# Antibody Fv variants at the surface of MraZ

The target was the bacterial transcriptional regulator MraZ, and the binder was an antibody Fv with heavy (HC) and light (LC) chains, each numbered sequentially. All structures and outcomes here were computed, not measured.

Target: MEDNAFTGAYSYNLDEKGRLMLPARLRVALSDTRLVLTCAIESCLWVFPRAQWDRFSSQISARASLFHAPSRAVLRRLIAPAQEVELDRAWRLFIPPSLREYAALEKDCLILGLSHCLEIWDRARYRAYLAESEADFRAGTETLQDLCL

Starting design: VH: EVQLQESGPSLVKPSQTLSLTCSVTGDSIAKGEYSWIRKFPGNKLEYMGYIDYDGETGYHPSLKSRISITRDTSKNQYYLQLNSVTTEDTATYYCASLRQGVWGAGTTVTVSS VL: DIVLTQSPATLSVTPGDSVSLSCRASQSVSFALHWYQQKSHESPRLLIKYISNRASGIPSRFSGSGSGTDFTLSINSVETEDFGMYFCQQESEETDTFGGGTKLEIK

This is the structural model for those sequences.
């Protein structure tokens, strides 16, 4: 990944085979057609380029102890469900059924660029998340009070 | 580590069908695109076609009437059939995952009576 | 069908020289343009993917550039192990095509 290229929010329909079109703007930033999909912390999916996945998963594994229950919960949520898929010639991303179920994806989906990775949300569930997460947003902005524009 | 290995006959008679197998280890053929490429005498490469993660295929237009690419995901193998071969089909045949940059060692097939 | 024309057909150089290999497309190619090296009796080896991204394990003396219809593979300070054939390849929705190749040989 060249330079924190993932930005924007893009609406796409999940097709009958469980595939989503990858936005053209994001395709240029990819150095590889192999992507890793996994469960995110919220009820959505994280999508990593292979190199970023290797970095992310190594850091998690280095910090997680198999003898510590909370660490095992993180591994079972973020690492164990991870699946590698390759974009097809039409630049569609296949989303495995288990991951579609986790994120409760229906036809209308959003792809979000979050600097180091992408997120895939069901559109309706993202709207609900925004409505329910106002307090988290306000708390998060408190750590940014010294930000200079 | 992803590895690909071609197998099949080294000699085929004109008008027969050439059948080759690619065995894949280190990756599932259900996860991406896999291809067949051939190299003619004279070092010219020709892309023959692909099979994608869901079994969708695409073929070079000049071969479309006589080529077939299929797979068996339970064996992690994919196959080339080229019908009605002529001496012009003499080449080294490669299976490859071009997007991963991985090629088989190639198998030379001679079409001769 | 996109035709890729590589030039020169043969390039004779001394180790240590810097060289550029050209690939010209008959119509515009987006970013899916790749470069391969093939030495005698070996399978092709991916050098550069997506115009300018070096494949894993490829020395920094190899670089790629270009856009539209004109693409270049550059080798800065050729080493004896670099002699062999070089191919460009484009990826399209219908099919891929390969260039005719450039032979890099010792002078």
């Amino acid at each position: 990944m060249e330079d924190n290229a993932f930005t924007g929010a893009y609406s796409y329909n999940l097709d009958e085979k469980g595939r989503l079109m990858l936005p053209a703007r994001l395709r240029v930033a990819l150095s590889d057609t192999r992507l890793v999909l996994t469960c995110a912390i919220e009820s959505c999916l994280w999508v990593f380029p292979r190199a970023q996945w290797d970095r992310f998963s190594s850091q998690i594994s280095a910090r997680a102890s198999l003898f510590h229950a909370p660490s095992r919960a993180v591994l079972r949520r973020l690492i164990a469900p991870a699946q590698e898929v390759e974009l097809d010639r039409a630049w569609r991303l296949f989303i495995p059924p288990s991951l579609r179920e986790y994120a409760a994806l229906e036809k209308d989906c959003l792809i979000l660029g979050l600097s180091h990775c992408l997120e895939i949300w069901d559109r309706a569930r993202y709207r609900a998340y925004l409505a329910e997460s106002e307090a988290d947003f306000r708390a998060g902005t408190e750590t940014l009070q010294d930000l200079c524009l | 580590e992803v590895q690909l290995q071609e197998s099949g006959p080294s000699l085929v008679k004109p008008s027969q069908t050439l059948s080759l197998t690619c065995s894949v280890t280190g990756d599932s053929i259900a996860k991406g695109e896999y291809s067949w490429i051939r190299k003619f005498p004279g070092n010219k490469l020709e892309y023959m076609g692909y099979i994608d993660y869901d079994g969708e295929t695409g073929y070079h237009p000049s071969l479309k009437s006589r080529i077939s690419i299929t797979r068996d995901t339970s064996k992690n193998q994919y196959y080339l059939q080229l019908n009605s071969v002529t001496t012009e089909d003499t080449a080294t045949y490669y299976c490859a995952s071009l997007r991963q940059g991985v090629w088989g060692a190639g198998t030379t097939v001679t079409v001769s009576s | 069908d996109i035709v890729l024309t590589q030039s020169p057909a043969t390039l004779s150089v001394t180790p240590g020289d810097s060289v550029s290999l050209s690939c010209r497309a008959s119509q515009s190619v987006s970013f899916a343009l790749h470069w391969y090296q093939q030495k005698s009796h070996e399978s092709p080896r991916l050098l550069i993917k997506y115009i300018s991204n070096r494949a894993s394990g490829i020395p920094s003396r190899f670089s790629g550039s270009g856009s539209g219809t004109d693409f270049t593979l550059s080798i800065n300070s050729v080493e004896t192990e670099d002699f062999g054939m070089y191919f460009c390849q484009q990826e399209s929705e219908e099919t891929d095509t390969f260039g005719g190749g450039t032979k890099l040989e010792i002078k």

The starting design sat across target strands and their adjoining loops. HC Glu33 and LC Asp96 formed salt bridges with target Arg89, which also touched HC Tyr47, HC Tyr50 and the LC Ser92 backbone. HC Lys31 and Arg99 lay along target Glu84 to Leu87, while LC Phe31 packed against target Trp91.

## The target strands and Trp91

With HC Asp54Met + HC Arg99Val + LC Phe31Tyr, predicted binding was reduced. HC Asp54 had paired with target Arg19, HC Arg99 had hydrogen-bonded to the target Leu87 backbone, and LC Phe31 had touched target Trp91. Methionine and valine side chains cannot make those polar bonds, but the variant could not be placed reliably, leaving the cause open.

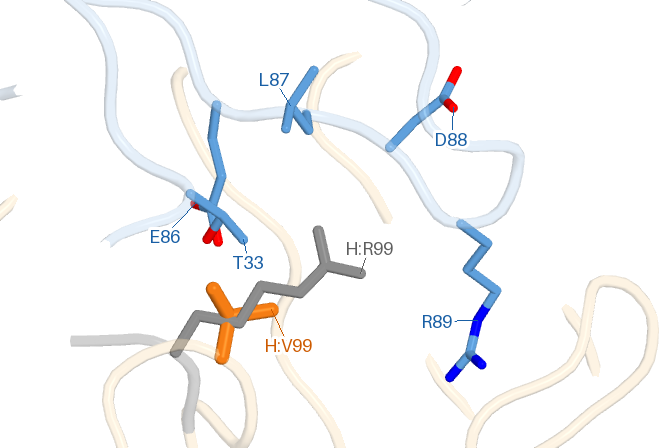
HC Arg99Val near target Thr33 and Glu86 to Arg89, with the old side chain gray, the new one orange and target residues blue. In every panel, a dashed line is a polar contact in that particular model; only those that persist from model to model count as bonds in the text.

HC Lys31Phe + HC Gln100Arg + LC Phe31Lys was expected to be a weaker binder than the start. The original residues had packed against target Glu84, Arg34 and Trp91, respectively. HC Arg100 may have been repelled by target Arg34, although no dependable pose emerged to show this.

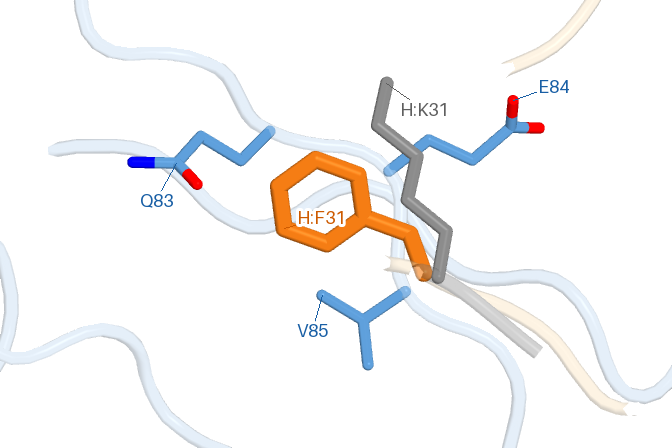
HC Lys31Phe beside target Gln83, Glu84 and Val85.

## Around target Arg89

The modelled interface deteriorated with LC Glu91Ser alone. The glutamate had only grazed target Arg89, and the variant's pose was uncertain. Contacts explained little, though a nearby negative charge may have helped accommodate the arginine.

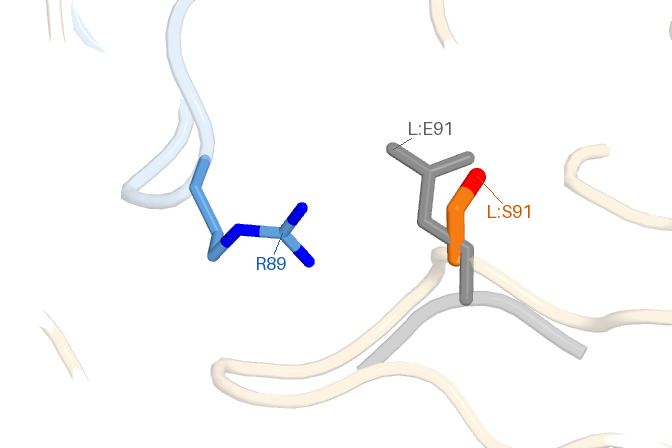
LC Glu91Ser near target Arg89.

HC Glu33Arg + LC Lys49Leu + LC Ser92Gln lowered predicted binding. The first edit turned a salt-bridge partner of target Arg89 into a like charge, the second removed the amine that bonded to the target Ser31 backbone, and the third enlarged a residue bordering Arg89. Without a reliable pose, any could have contributed.

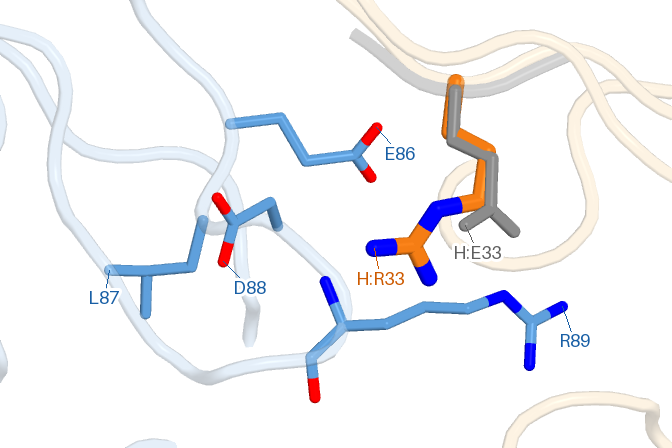
HC Glu33Arg, laid onto the earlier design's pose, with target Glu86 to Arg89.

LC Ser92Leu was also expected to be a weaker binder, and its placement was unresolved. The serine had bonded to target Arg89 through its backbone, which leucine retains, so the larger, nonpolar side chain may have fitted poorly.

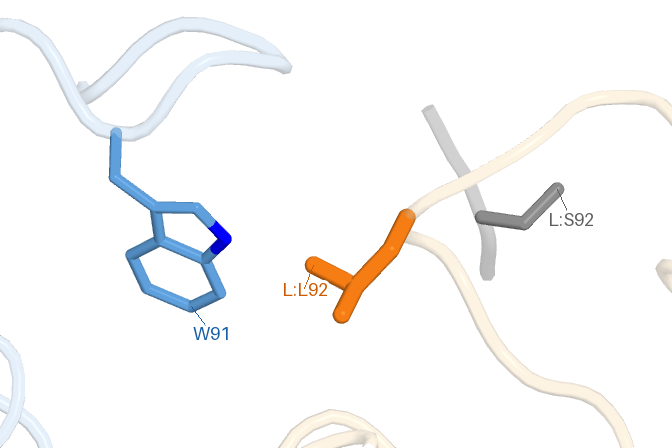
LC Ser92Leu near target Trp91.

## Heavy-chain loops beside target Arg34 and Glu86

Predicted binding fell with HC Gln100Glu. The glutamine had packed against target Arg34, where an acid might seem suitable, but no convincing pose resulted. Nearby target Asp32 and Glu86 may have disfavored another negative charge.

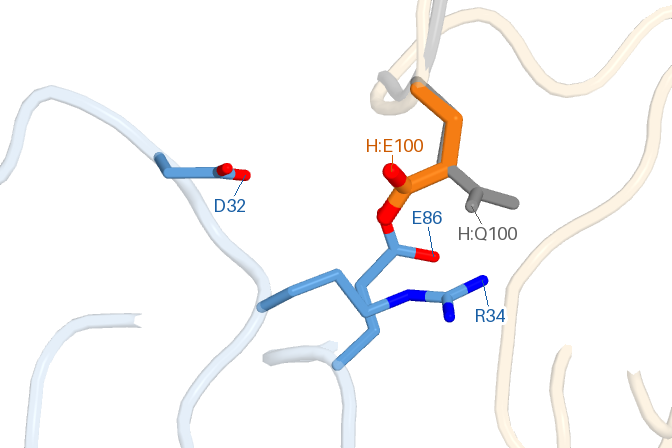
HC Gln100Glu, overlaid on the earlier design's pose, with target Asp32, Arg34 and Glu86.

HC Asp27Arg + HC Asp52Lys + HC Arg99Lys made the modelled interface deteriorate. Reversing HC Asp52 could have relieved repulsion from target Asp88, but reversing HC Asp27 sacrificed a salt-bridge partner of target Arg34. The third edit shortened the residue reaching target Leu87. The pose was too uncertain to separate these effects.

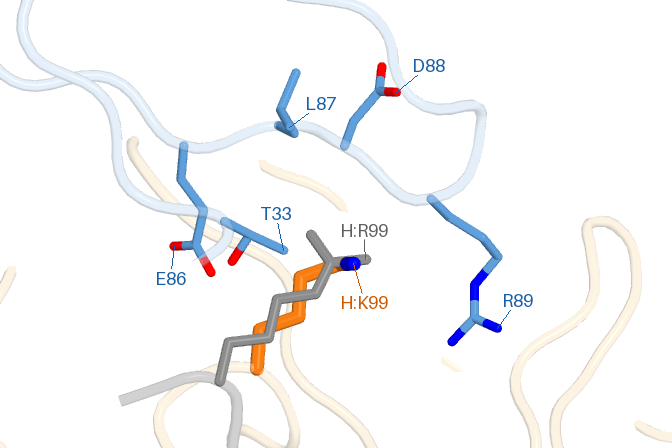
HC Arg99Lys with target Thr33 and Glu86 to Arg89.

With HC Ala30Thr + HC Lys31Ile + LC Phe31Val, predicted binding improved greatly, and this variant became the working design. HC Lys31 had packed on target Glu84 and shared a backbone hydrogen bond with Glu86; isoleucine instead packed against target Arg34, Glu84 and Val85. Its branched side chain plausibly suited the valine and the aliphatic stems of the charged residues, although no edit was isolated.

Neither HC Thr30 nor LC Val31 made a steady target contact. The gain came despite lost contacts between LC Phe31 and target Trp91, HC Tyr53 and target Asp88, and HC Asp54 and target Arg19.

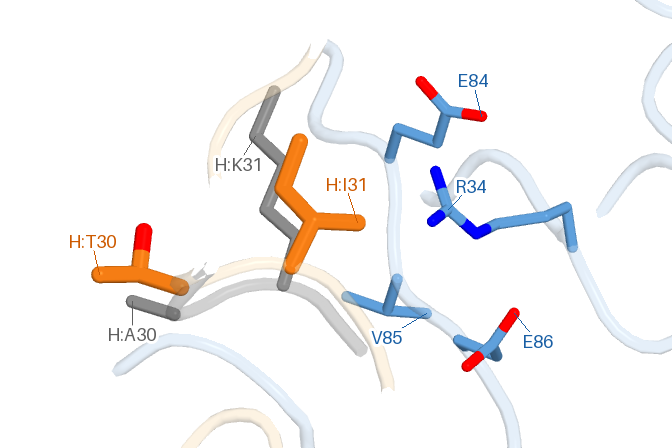
HC Lys31Ile + HC Ala30Thr with target Arg34, Glu84, Val85 and Glu86.

## Target Arg89 and the neighboring strands

HC Glu33Leu + LC Arg54Leu + LC Ser92Thr was expected to be a weaker binder than the working design. HC Leu33 kept the backbone bond to target Glu86 but merely packed against Arg89, losing the salt bridge. LC Thr92 kept its backbone bond, and LC position 54 stayed out of steady contact. New backbone bonds to target Asp88 and Arg89 appeared elsewhere but seemingly did not compensate for the missing acid.

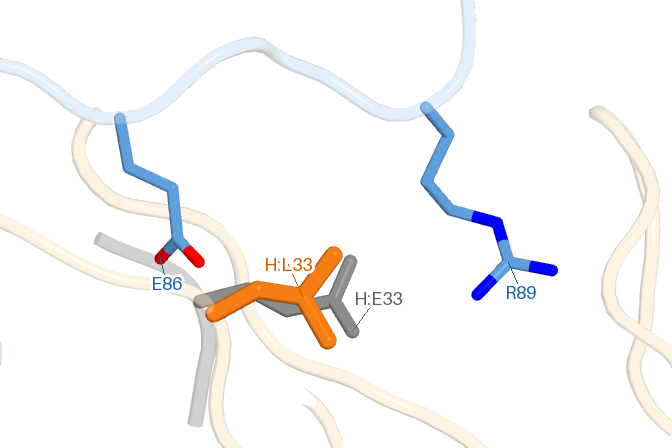
HC Glu33Leu with target Glu86 and Arg89.

The modelled interface deteriorated sharply with HC Gly32Asp + HC Tyr34Arg + HC Tyr53Pro, and no reliable pose remained. HC Gly32 had lightly touched target Arg34 and Glu86, HC Tyr34 had brushed Arg34, and HC Tyr53 had packed against target Phe94. Crowding, like-charge repulsion and lost aromatic packing were all possible causes.

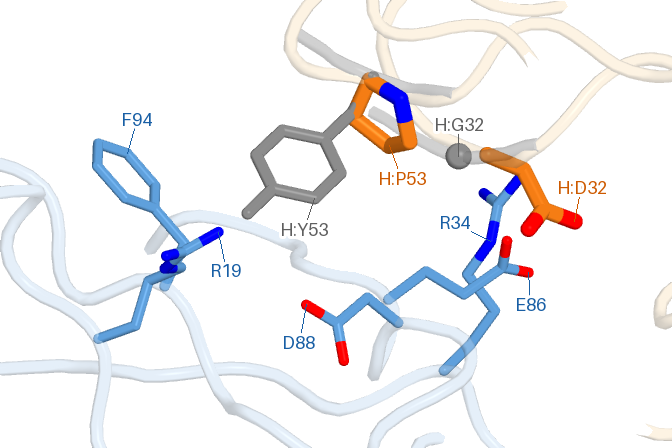
HC Tyr53Pro + HC Gly32Asp, laid onto the earlier design's pose, with target Arg19, Arg34, Glu86, Asp88 and Phe94.

LC Asp96Glu reduced predicted binding. The glutamate preserved the salt bridge to target Arg89 and added packing, so the contacts did not explain the decline. The shorter acid may simply have fitted better.

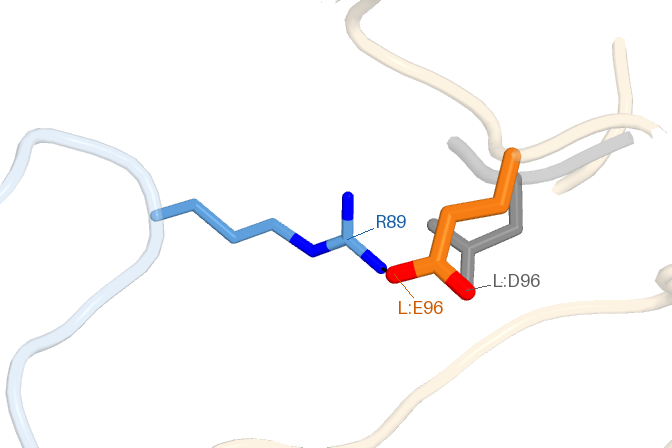
LC Asp96Glu beside target Arg89.

HC Arg99Lys, now alone, improved predicted binding and was carried forward. The arginine had formed a salt bridge with target Glu86 and a hydrogen bond to the Leu87 backbone, but lay close to target Arg89. Lysine kept only the packing against Glu86. Relief of like-charge repulsion may have outweighed the lost bonds. The earlier variant containing this edit had a different background and two charge reversals besides.

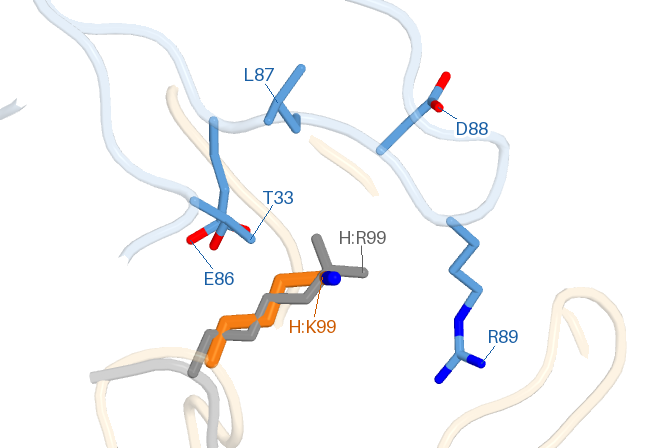
HC Arg99Lys among target Thr33, Glu86, Leu87, Asp88 and Arg89.

## The Trp91 patch and the Glu84 strand

LC Val31Phe + LC Ala32Val + LC Ser92Asn was expected to be a stronger binder and became the working design. LC positions 31 and 32 had lacked steady contacts; the restored phenylalanine packed against target Arg27 and Trp91, and the valine also met Trp91. LC Asn92 kept the backbone bond to target Arg89, against which LC Glu91 now packed. Fuller coverage of the tryptophan was a plausible, though unisolated, explanation.

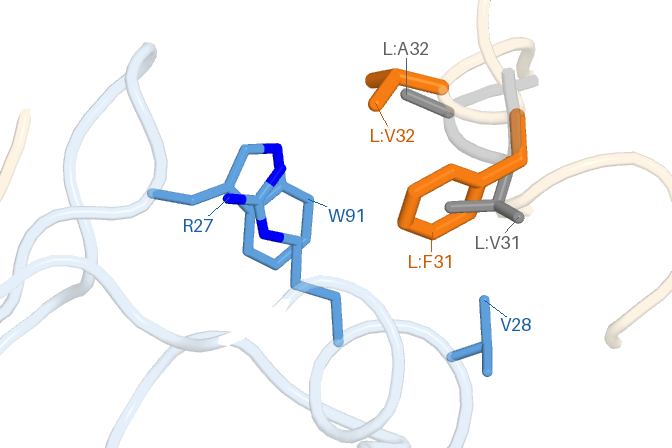
LC Val31Phe + LC Ala32Val with target Arg27, Val28 and Trp91.

Predicted binding was greatly reduced by HC Thr30Ala + HC Ile31Lys + LC Asn92Ser, which restored starting residues and left the pose unresolved. HC Thr30 had made no steady contact, and serine had previously supported the LC Asn92 backbone bond. Losing the isoleucine against target Arg34, Glu84 and Val85 was therefore the likeliest cause, though not a demonstrated one.

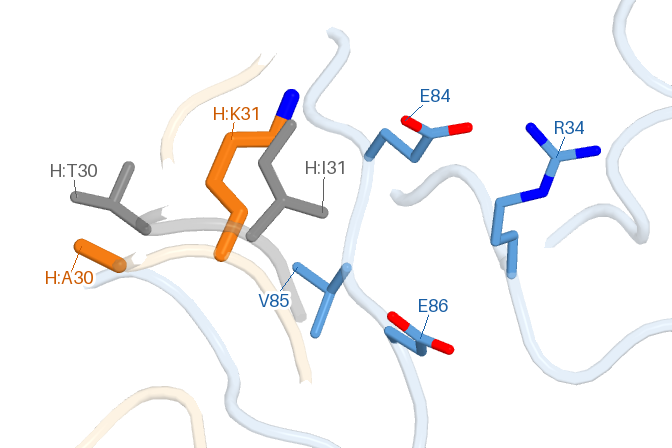
HC Ile31Lys + HC Thr30Ala with target Arg34 and Glu84 to Glu86.

## The whole interface

The best design carried HC Ala30Thr + HC Lys31Ile + HC Arg99Lys + LC Ala32Val + LC Ser92Asn. It was expected to be a far stronger binder than the start, with moderate confidence in its modelled interface.

Final design: VH: EVQLQESGPSLVKPSQTLSLTCSVTGDSITIGEYSWIRKFPGNKLEYMGYIDYDGETGYHPSLKSRISITRDTSKNQYYLQLNSVTTEDTATYYCASLKQGVWGAGTTVTVSS VL: DIVLTQSPATLSVTPGDSVSLSCRASQSVSFVLHWYQQKSHESPRLLIKYISNRASGIPSRFSGSGSGTDFTLSINSVETEDFGMYFCQQENEETDTFGGGTKLEIK

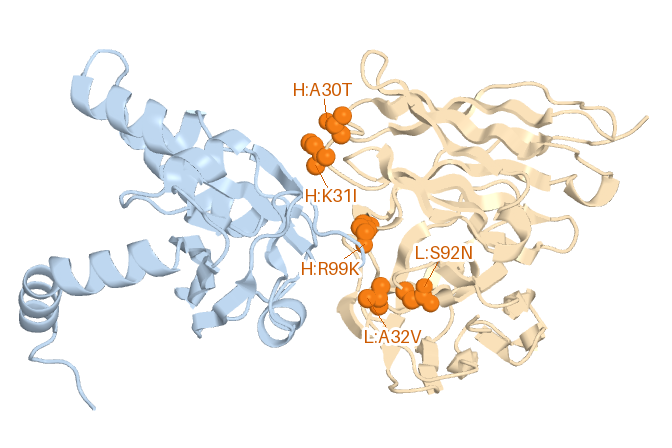
The final complex, with the target pale blue, the binder pale orange and side chains differing from the start as orange spheres.

The predictions favored surrounding target Arg89 with acids (HC Glu33, LC Glu91 and LC Asp96) and tyrosines (HC Tyr47 and Tyr50), with a compact polar residue at LC 92. They preferred lysine to arginine at HC 99 and neutral glutamine at HC 100. On evidence from combined edits, they also favored a branched hydrophobic residue at HC 31 against target Val85, hydrophobic cover from LC 31 and 32 over target Trp91, and keeping HC Asp27 by target Arg34 and HC Tyr53 on target Phe94. They disfavored removing the acids around target Arg89, lengthening LC Asp96, placing leucine at LC 92 or charging HC 100.